User: What chemical problem does this site pose? The target is a tetratricopeptide repeat-domain-containing protein from leotiomyceta, possibly just one domain, and the binder is a nanobody, numbered sequentially like the target.

Target: MGSERLAAALEKGVLVKTRRILGDEHPDTITAMNNLAITLGDMRKLEEAAAMRKEVLEKRQRILGDEHPASVQSKTALAANVENLSRPTKRPRIS

Starting nanobody: QVQLVESGGGLVQPGRSLRLSCAASGYTVSNSLAAWYRQAPGKQRELVASILTNGDTYYADSVKGRFTISRDNGKNTVYLQMNSLKPEDTAVYYCNVGDSPYWGQGTQVTVSS

Expert: The site is mostly helical and mixes greasy side chains (L10, V14, I38) with charged ones (E11, K17, D28, R60). A binder must cover the former without burying the latter unpartnered. All structures and outcomes here are a model's predictions, unverified by measurement. Each mutant is compared with the parent sequence, the best design up to that point.

User: The binder's T53, in CDR2, sits against target D28 and hydrogen-bonds to it through both backbone and side chain. Is T53→N a tighter or looser binder?

Expert: Looser, by prediction. The mutant has no reliable placement on the target. Asparagine is polar too, but probably cannot reproduce the geometry of threonine's hydroxyl.

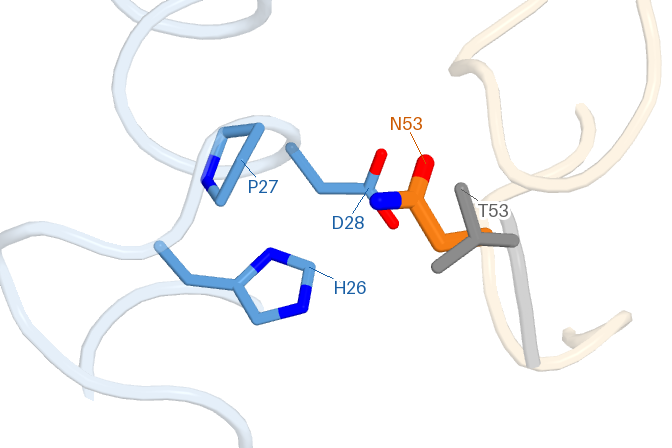
T53→N overlaid on the parent pose near H26, P27 and D28, with the old side chain gray, the new one orange and target residues blue. Only one of the repeated predictions is pictured each time, with dashes for its possible hydrogen bonds; the discussion ignores those that don't recur across predictions.

User: In CDR1, L33 rests on target D28 and T31, its backbone hydrogen-bonding to D28. Does L33→R help or hurt?

Expert: It is predicted to hurt, leaving the pose uncertain. Arginine could in principle pair with D28, but the spot may suit a compact nonpolar group better.

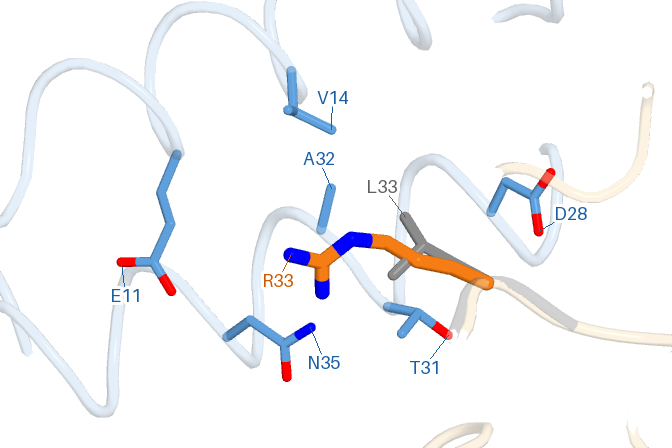
L33→R overlaid on the parent pose near target D28 and T31.

User: Y59 in CDR2 only grazes target L10. Is Y59→F a weaker or stronger partner?

Expert: Apparently neither, in the model, so the parent stays. Phenylalanine grazes L10 too, suggesting the hydroxyl contributes little.

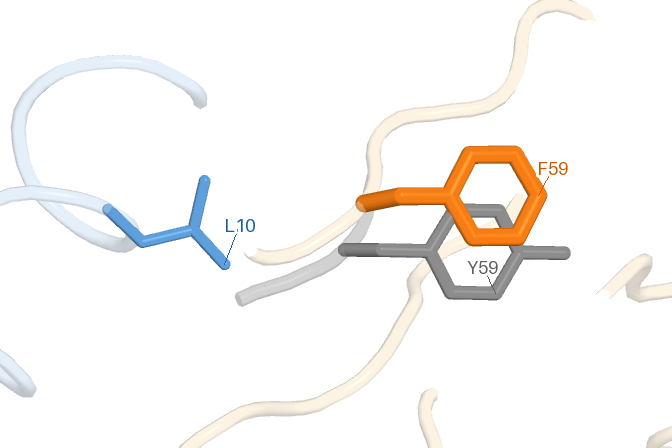
Y59→F beside target L10.

User: N54 in CDR2 brushes target L22 and D28, and G98 in CDR3 brushes T31. What about N54→R with G98→S?

Expert: Predicted binding is looser, with no dependable pose. Both replacements add bulk close to the target, and either could be responsible.

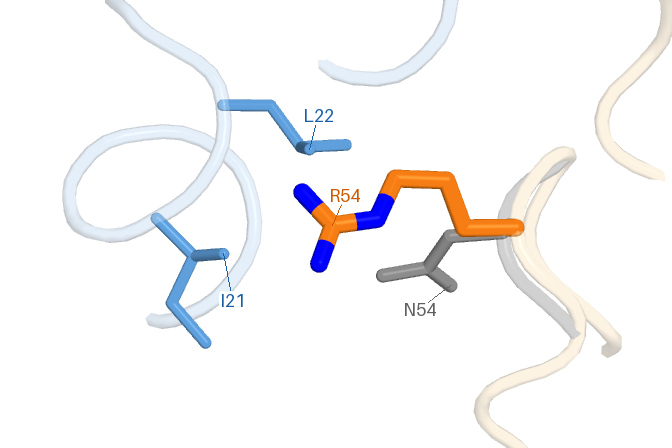
N54→R overlaid on the parent pose near target I21 and L22.

User: D99 in CDR3 hydrogen-bonds to target T31 and lies against R60 in a salt bridge. What does D99→Q do?

Expert: It is predicted to help, and this becomes the parent sequence. Q99 only skims R60, L64 and A70, while the binder's S32 gains a hydrogen bond to T31. Perhaps the salt bridge does not repay the cost of stripping water from aspartate.

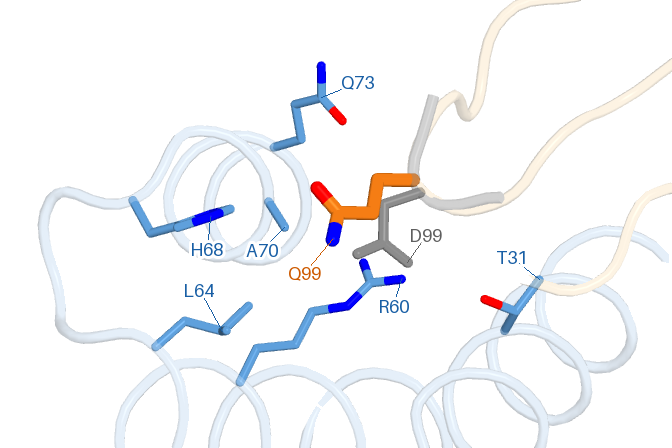
D99→Q among target T31, R60, L64 and A70.

User: With S32 bonded to target T31, and L33 on D28 and T31, is S32→D with L33→Q weaker or stronger?

Expert: Far weaker, the model suggests, and no clear pose emerges. An acid near D28 may be repelled, and glutamine gives up leucine's nonpolar surface, but these effects cannot be separated.

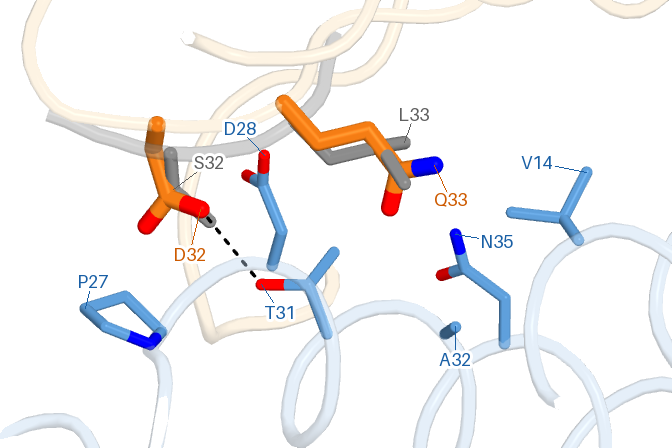
S32→D and L33→Q near target D28 and T31.

User: S50 in CDR2 just reaches target V14, and Q99 skims R60, L64 and A70. How does S50→A with Q99→Y compare?

Expert: It is computed to bind tighter, and both replacements carry forward. A50 makes no lasting contact, while Y99 lies against P69 and A70. Rings often stack well on proline, a plausible explanation, though this pair does not isolate it.

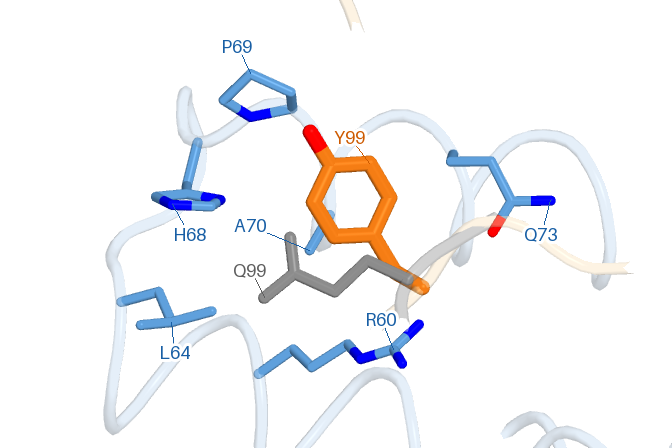
Q99→Y near target H68, P69 and A70.

User: Y58 in CDR2 leans on target K17, and N96 in CDR3 lightly touches N35. Does Y58→L with N96→T help or hurt?

Expert: The pair is predicted to help, giving a new parent sequence. L58 covers V14 and K17, and T96 remains marginal at N35. The binder's D56 gains packing and a salt bridge with K17, while its L52 loses contact with D28. Leucine may leave room for that charge pair, although T96 could also contribute.

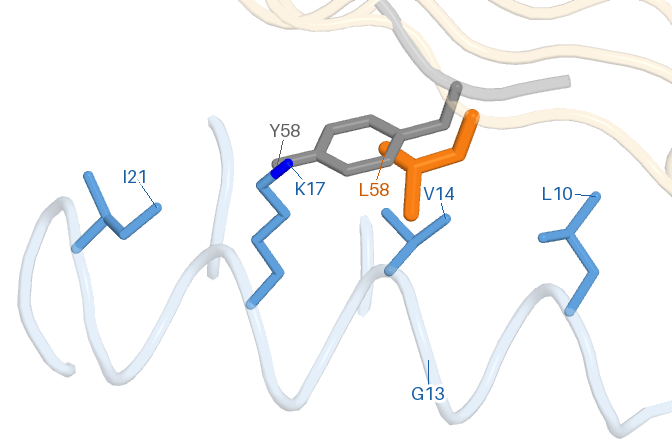
Y58→L near target V14 and K17.

User: S32 now only grazes target D28, and G98 still brushes T31. Is S32→K with G98→S weaker or stronger?

Expert: Much weaker, it appears from the model, which cannot place it convincingly. Lysine might have complemented D28, but its length, or a side chain where glycine had none, may disturb the fit.

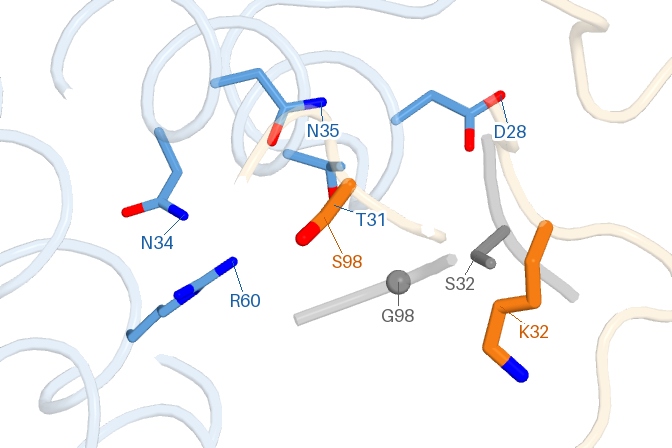
S32→K and G98→S overlaid on the parent pose near target D28 and T31.

User: L52 in CDR2 sits against target T18. Is L52→F tighter or looser when combined with G98→S, beside T31?

Expert: Far looser by prediction, without a trustworthy pose. The ring may crowd T18. G98→S also recurs in these setbacks, which makes it suspect, but it never appears alone.

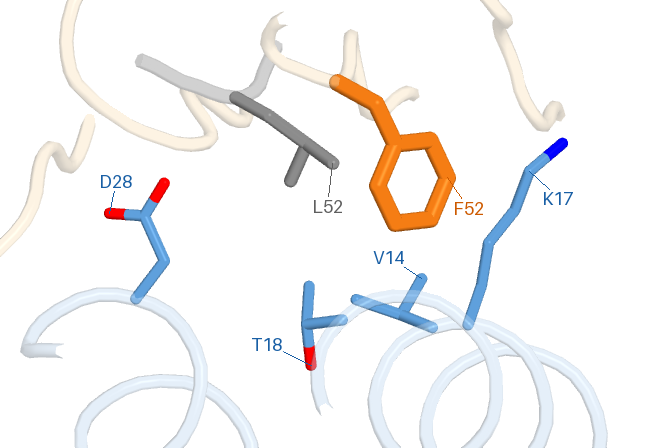
L52→F near target V14, K17 and T18.

User: N54 now brushes target I21 and L22, and P101 in CDR3 rests on I38. What do N54→F and P101→V do?

Expert: They are predicted to hurt badly. F54 does settle on I21 and L22, but V101 moves to P69 and A70, and the binder's Y99 meets P27. Binder Y37 and S100 gain hydrogen bonds to N35, while T53 loses its packing against D28. Removing proline may let CDR3 rearrange, with the new contacts failing to compensate.

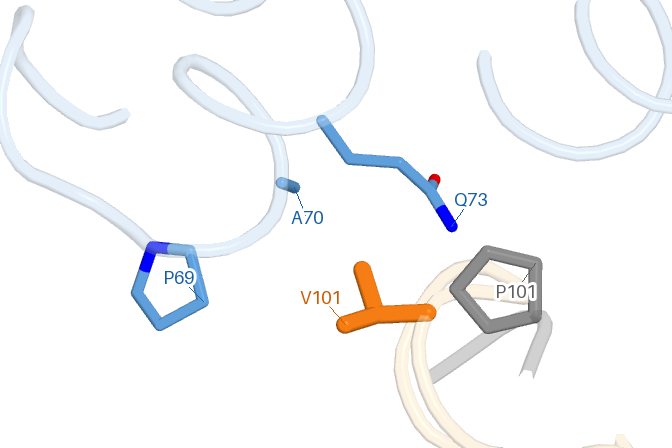
P101→V near target P69, A70 and Q73, with the parent overlaid on the new pose.

User: T53 holds target D28, and Y99 now spans H68, P69 and A70. What kind of partner results from T53→F with Y99→D?

Expert: A far weaker one is expected. F53 meets L22 and H26 and keeps the backbone bond to D28, but loses the side-chain bond. D99 makes backbone hydrogen bonds with T31 and R60, and the binder's L52 gains K17. Losing the hydroxyl at 53 and the ring at 99 may both cost something.

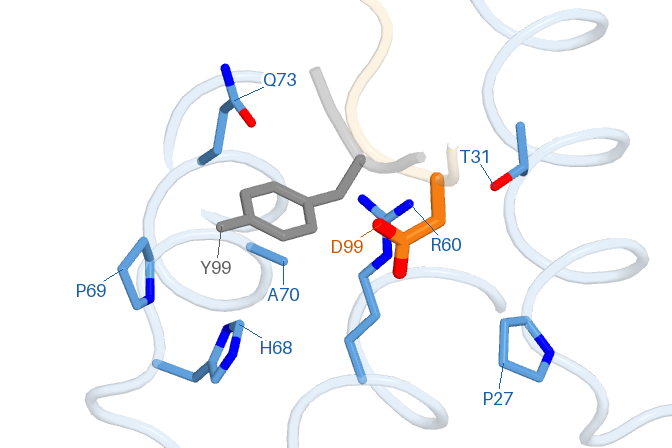
Y99→D near target T31, R60, H68, P69 and A70.

User: D56 in CDR2 lies against target K17 in a salt bridge. Is D56→E tighter or looser?

Expert: Neither; predicted affinity roughly matches the parent, which stays. E56 keeps the salt bridge without the packing, so charge seems to matter more than length.

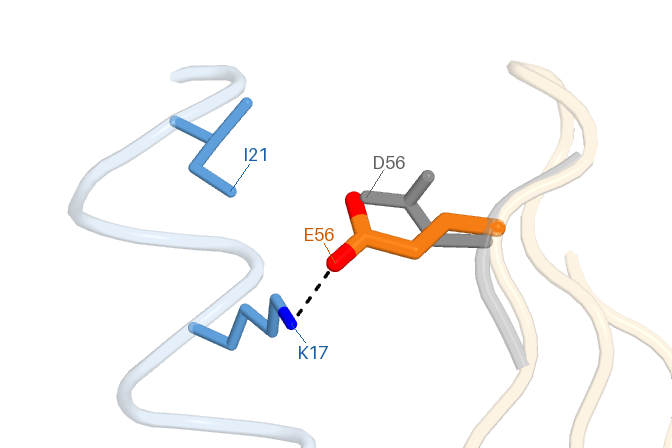
D56→E near target K17 and I21.

User: Does Y99→L alone, replacing the ring on target H68, P69 and A70, help or hurt?

Expert: It hurts, by prediction. Leucine retains only A70. Greasiness alone seems insufficient, and tyrosine's broad face probably covers this patch better.

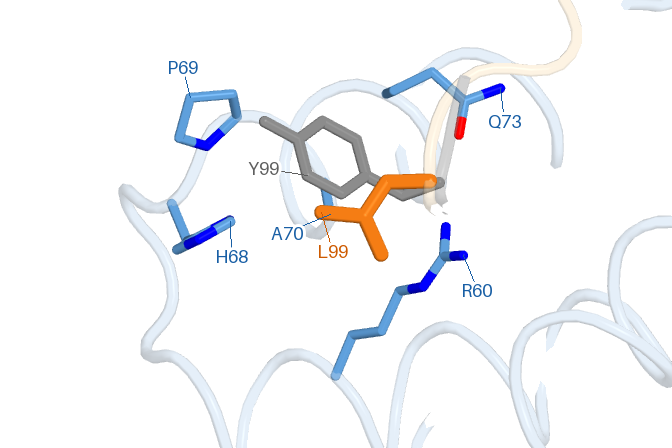
Y99→L near target H68, P69 and A70.

User: D56 pairs with target K17, and L58 covers V14 and K17. Is D56→F with L58→Y weaker or stronger?

Expert: Far weaker, as modelled, with no settled pose. Phenylalanine cannot form the salt bridge, and two rings may crowd K17. Earlier parents accommodate Y58, so tyrosine alone is an unlikely explanation for losing the pose.

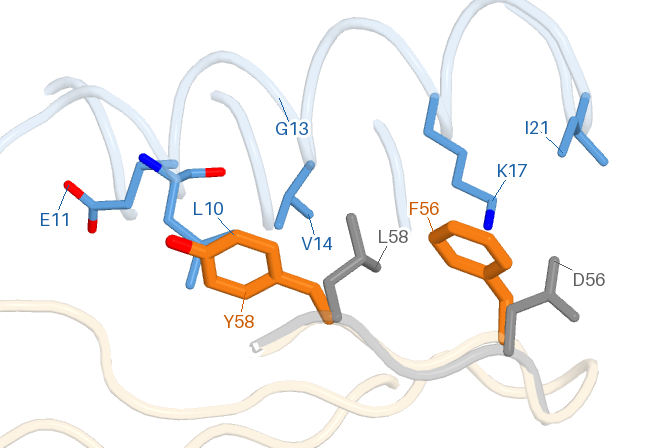
D56→F and L58→Y overlaid on the parent pose near target V14 and K17.

User: Y59 grazes target L10, and Y99 covers H68, P69 and A70. How does Y59→W with Y99→R fare?

Expert: Predicted binding is far looser, and the placement is unresolved. Arginine may be repelled by target R60, or tryptophan may be too large.

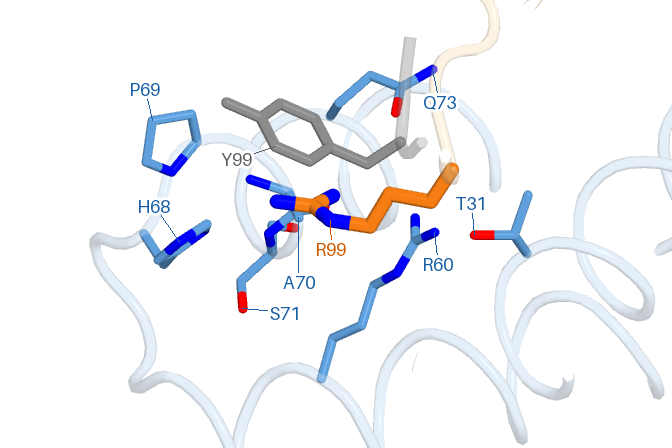
Y99→R overlaid on the parent pose near target R60, H68, P69 and A70.

User: T53 bonds to target D28, and D56 to K17. Does T53→R with D56→A help or hurt?

Expert: It is predicted to hurt greatly. The nanobody adopts a different pose, with R53 against I38 and salt-bridged to D42, and A56 on N84. Removing both polar anchors probably releases CDR2 from its site.

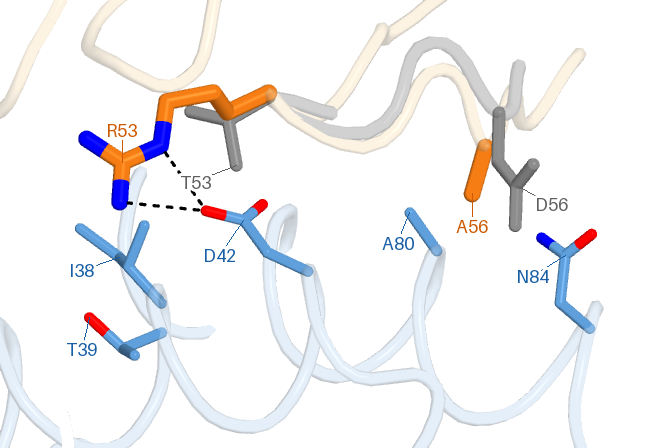
T53→R and D56→A near target I38, D42 and N84, with the parent overlaid on the new pose.

User: Which design is best overall?

Expert: The one carrying S50→A, Y58→L, N96→T and D99→Y. It is predicted to bind far better than the start, with moderate confidence in the interface.

Its sequence: QVQLVESGGGLVQPGRSLRLSCAASGYTVSNSLAAWYRQAPGKQRELVAAILTNGDTLYADSVKGRFTISRDNGKNTVYLQMNSLKPEDTAVYYCTVGYSPYWGQGTQVTVSS

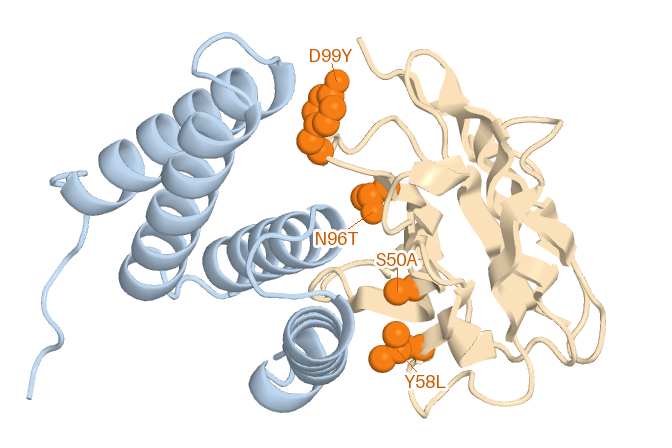
The final complex, with the target pale blue, the binder pale orange and the changed side chains as orange spheres.

User: What does this target want from a binder?

Expert: The predictions favor binder T53 and L33 holding target D28, an acid at 56 for K17, leucines at 52 and 58 over T18, V14 and K17, and tyrosine at 99 across H68, P69 and A70. Binder P101 and framework W103 cover I38. Other framework contacts, never varied here, are Y37 with target E11, L47 with L10 and E11, Q44 with D42 and M43, and R45 with D42.

They disfavor asparagine at 53, arginine at 33, and leucine or aspartate at 99. With less certainty, because the replacements come in pairs, they argue against a charge at 32, extra bulk at 52, 53 or 54, and losing D56, G98 or P101.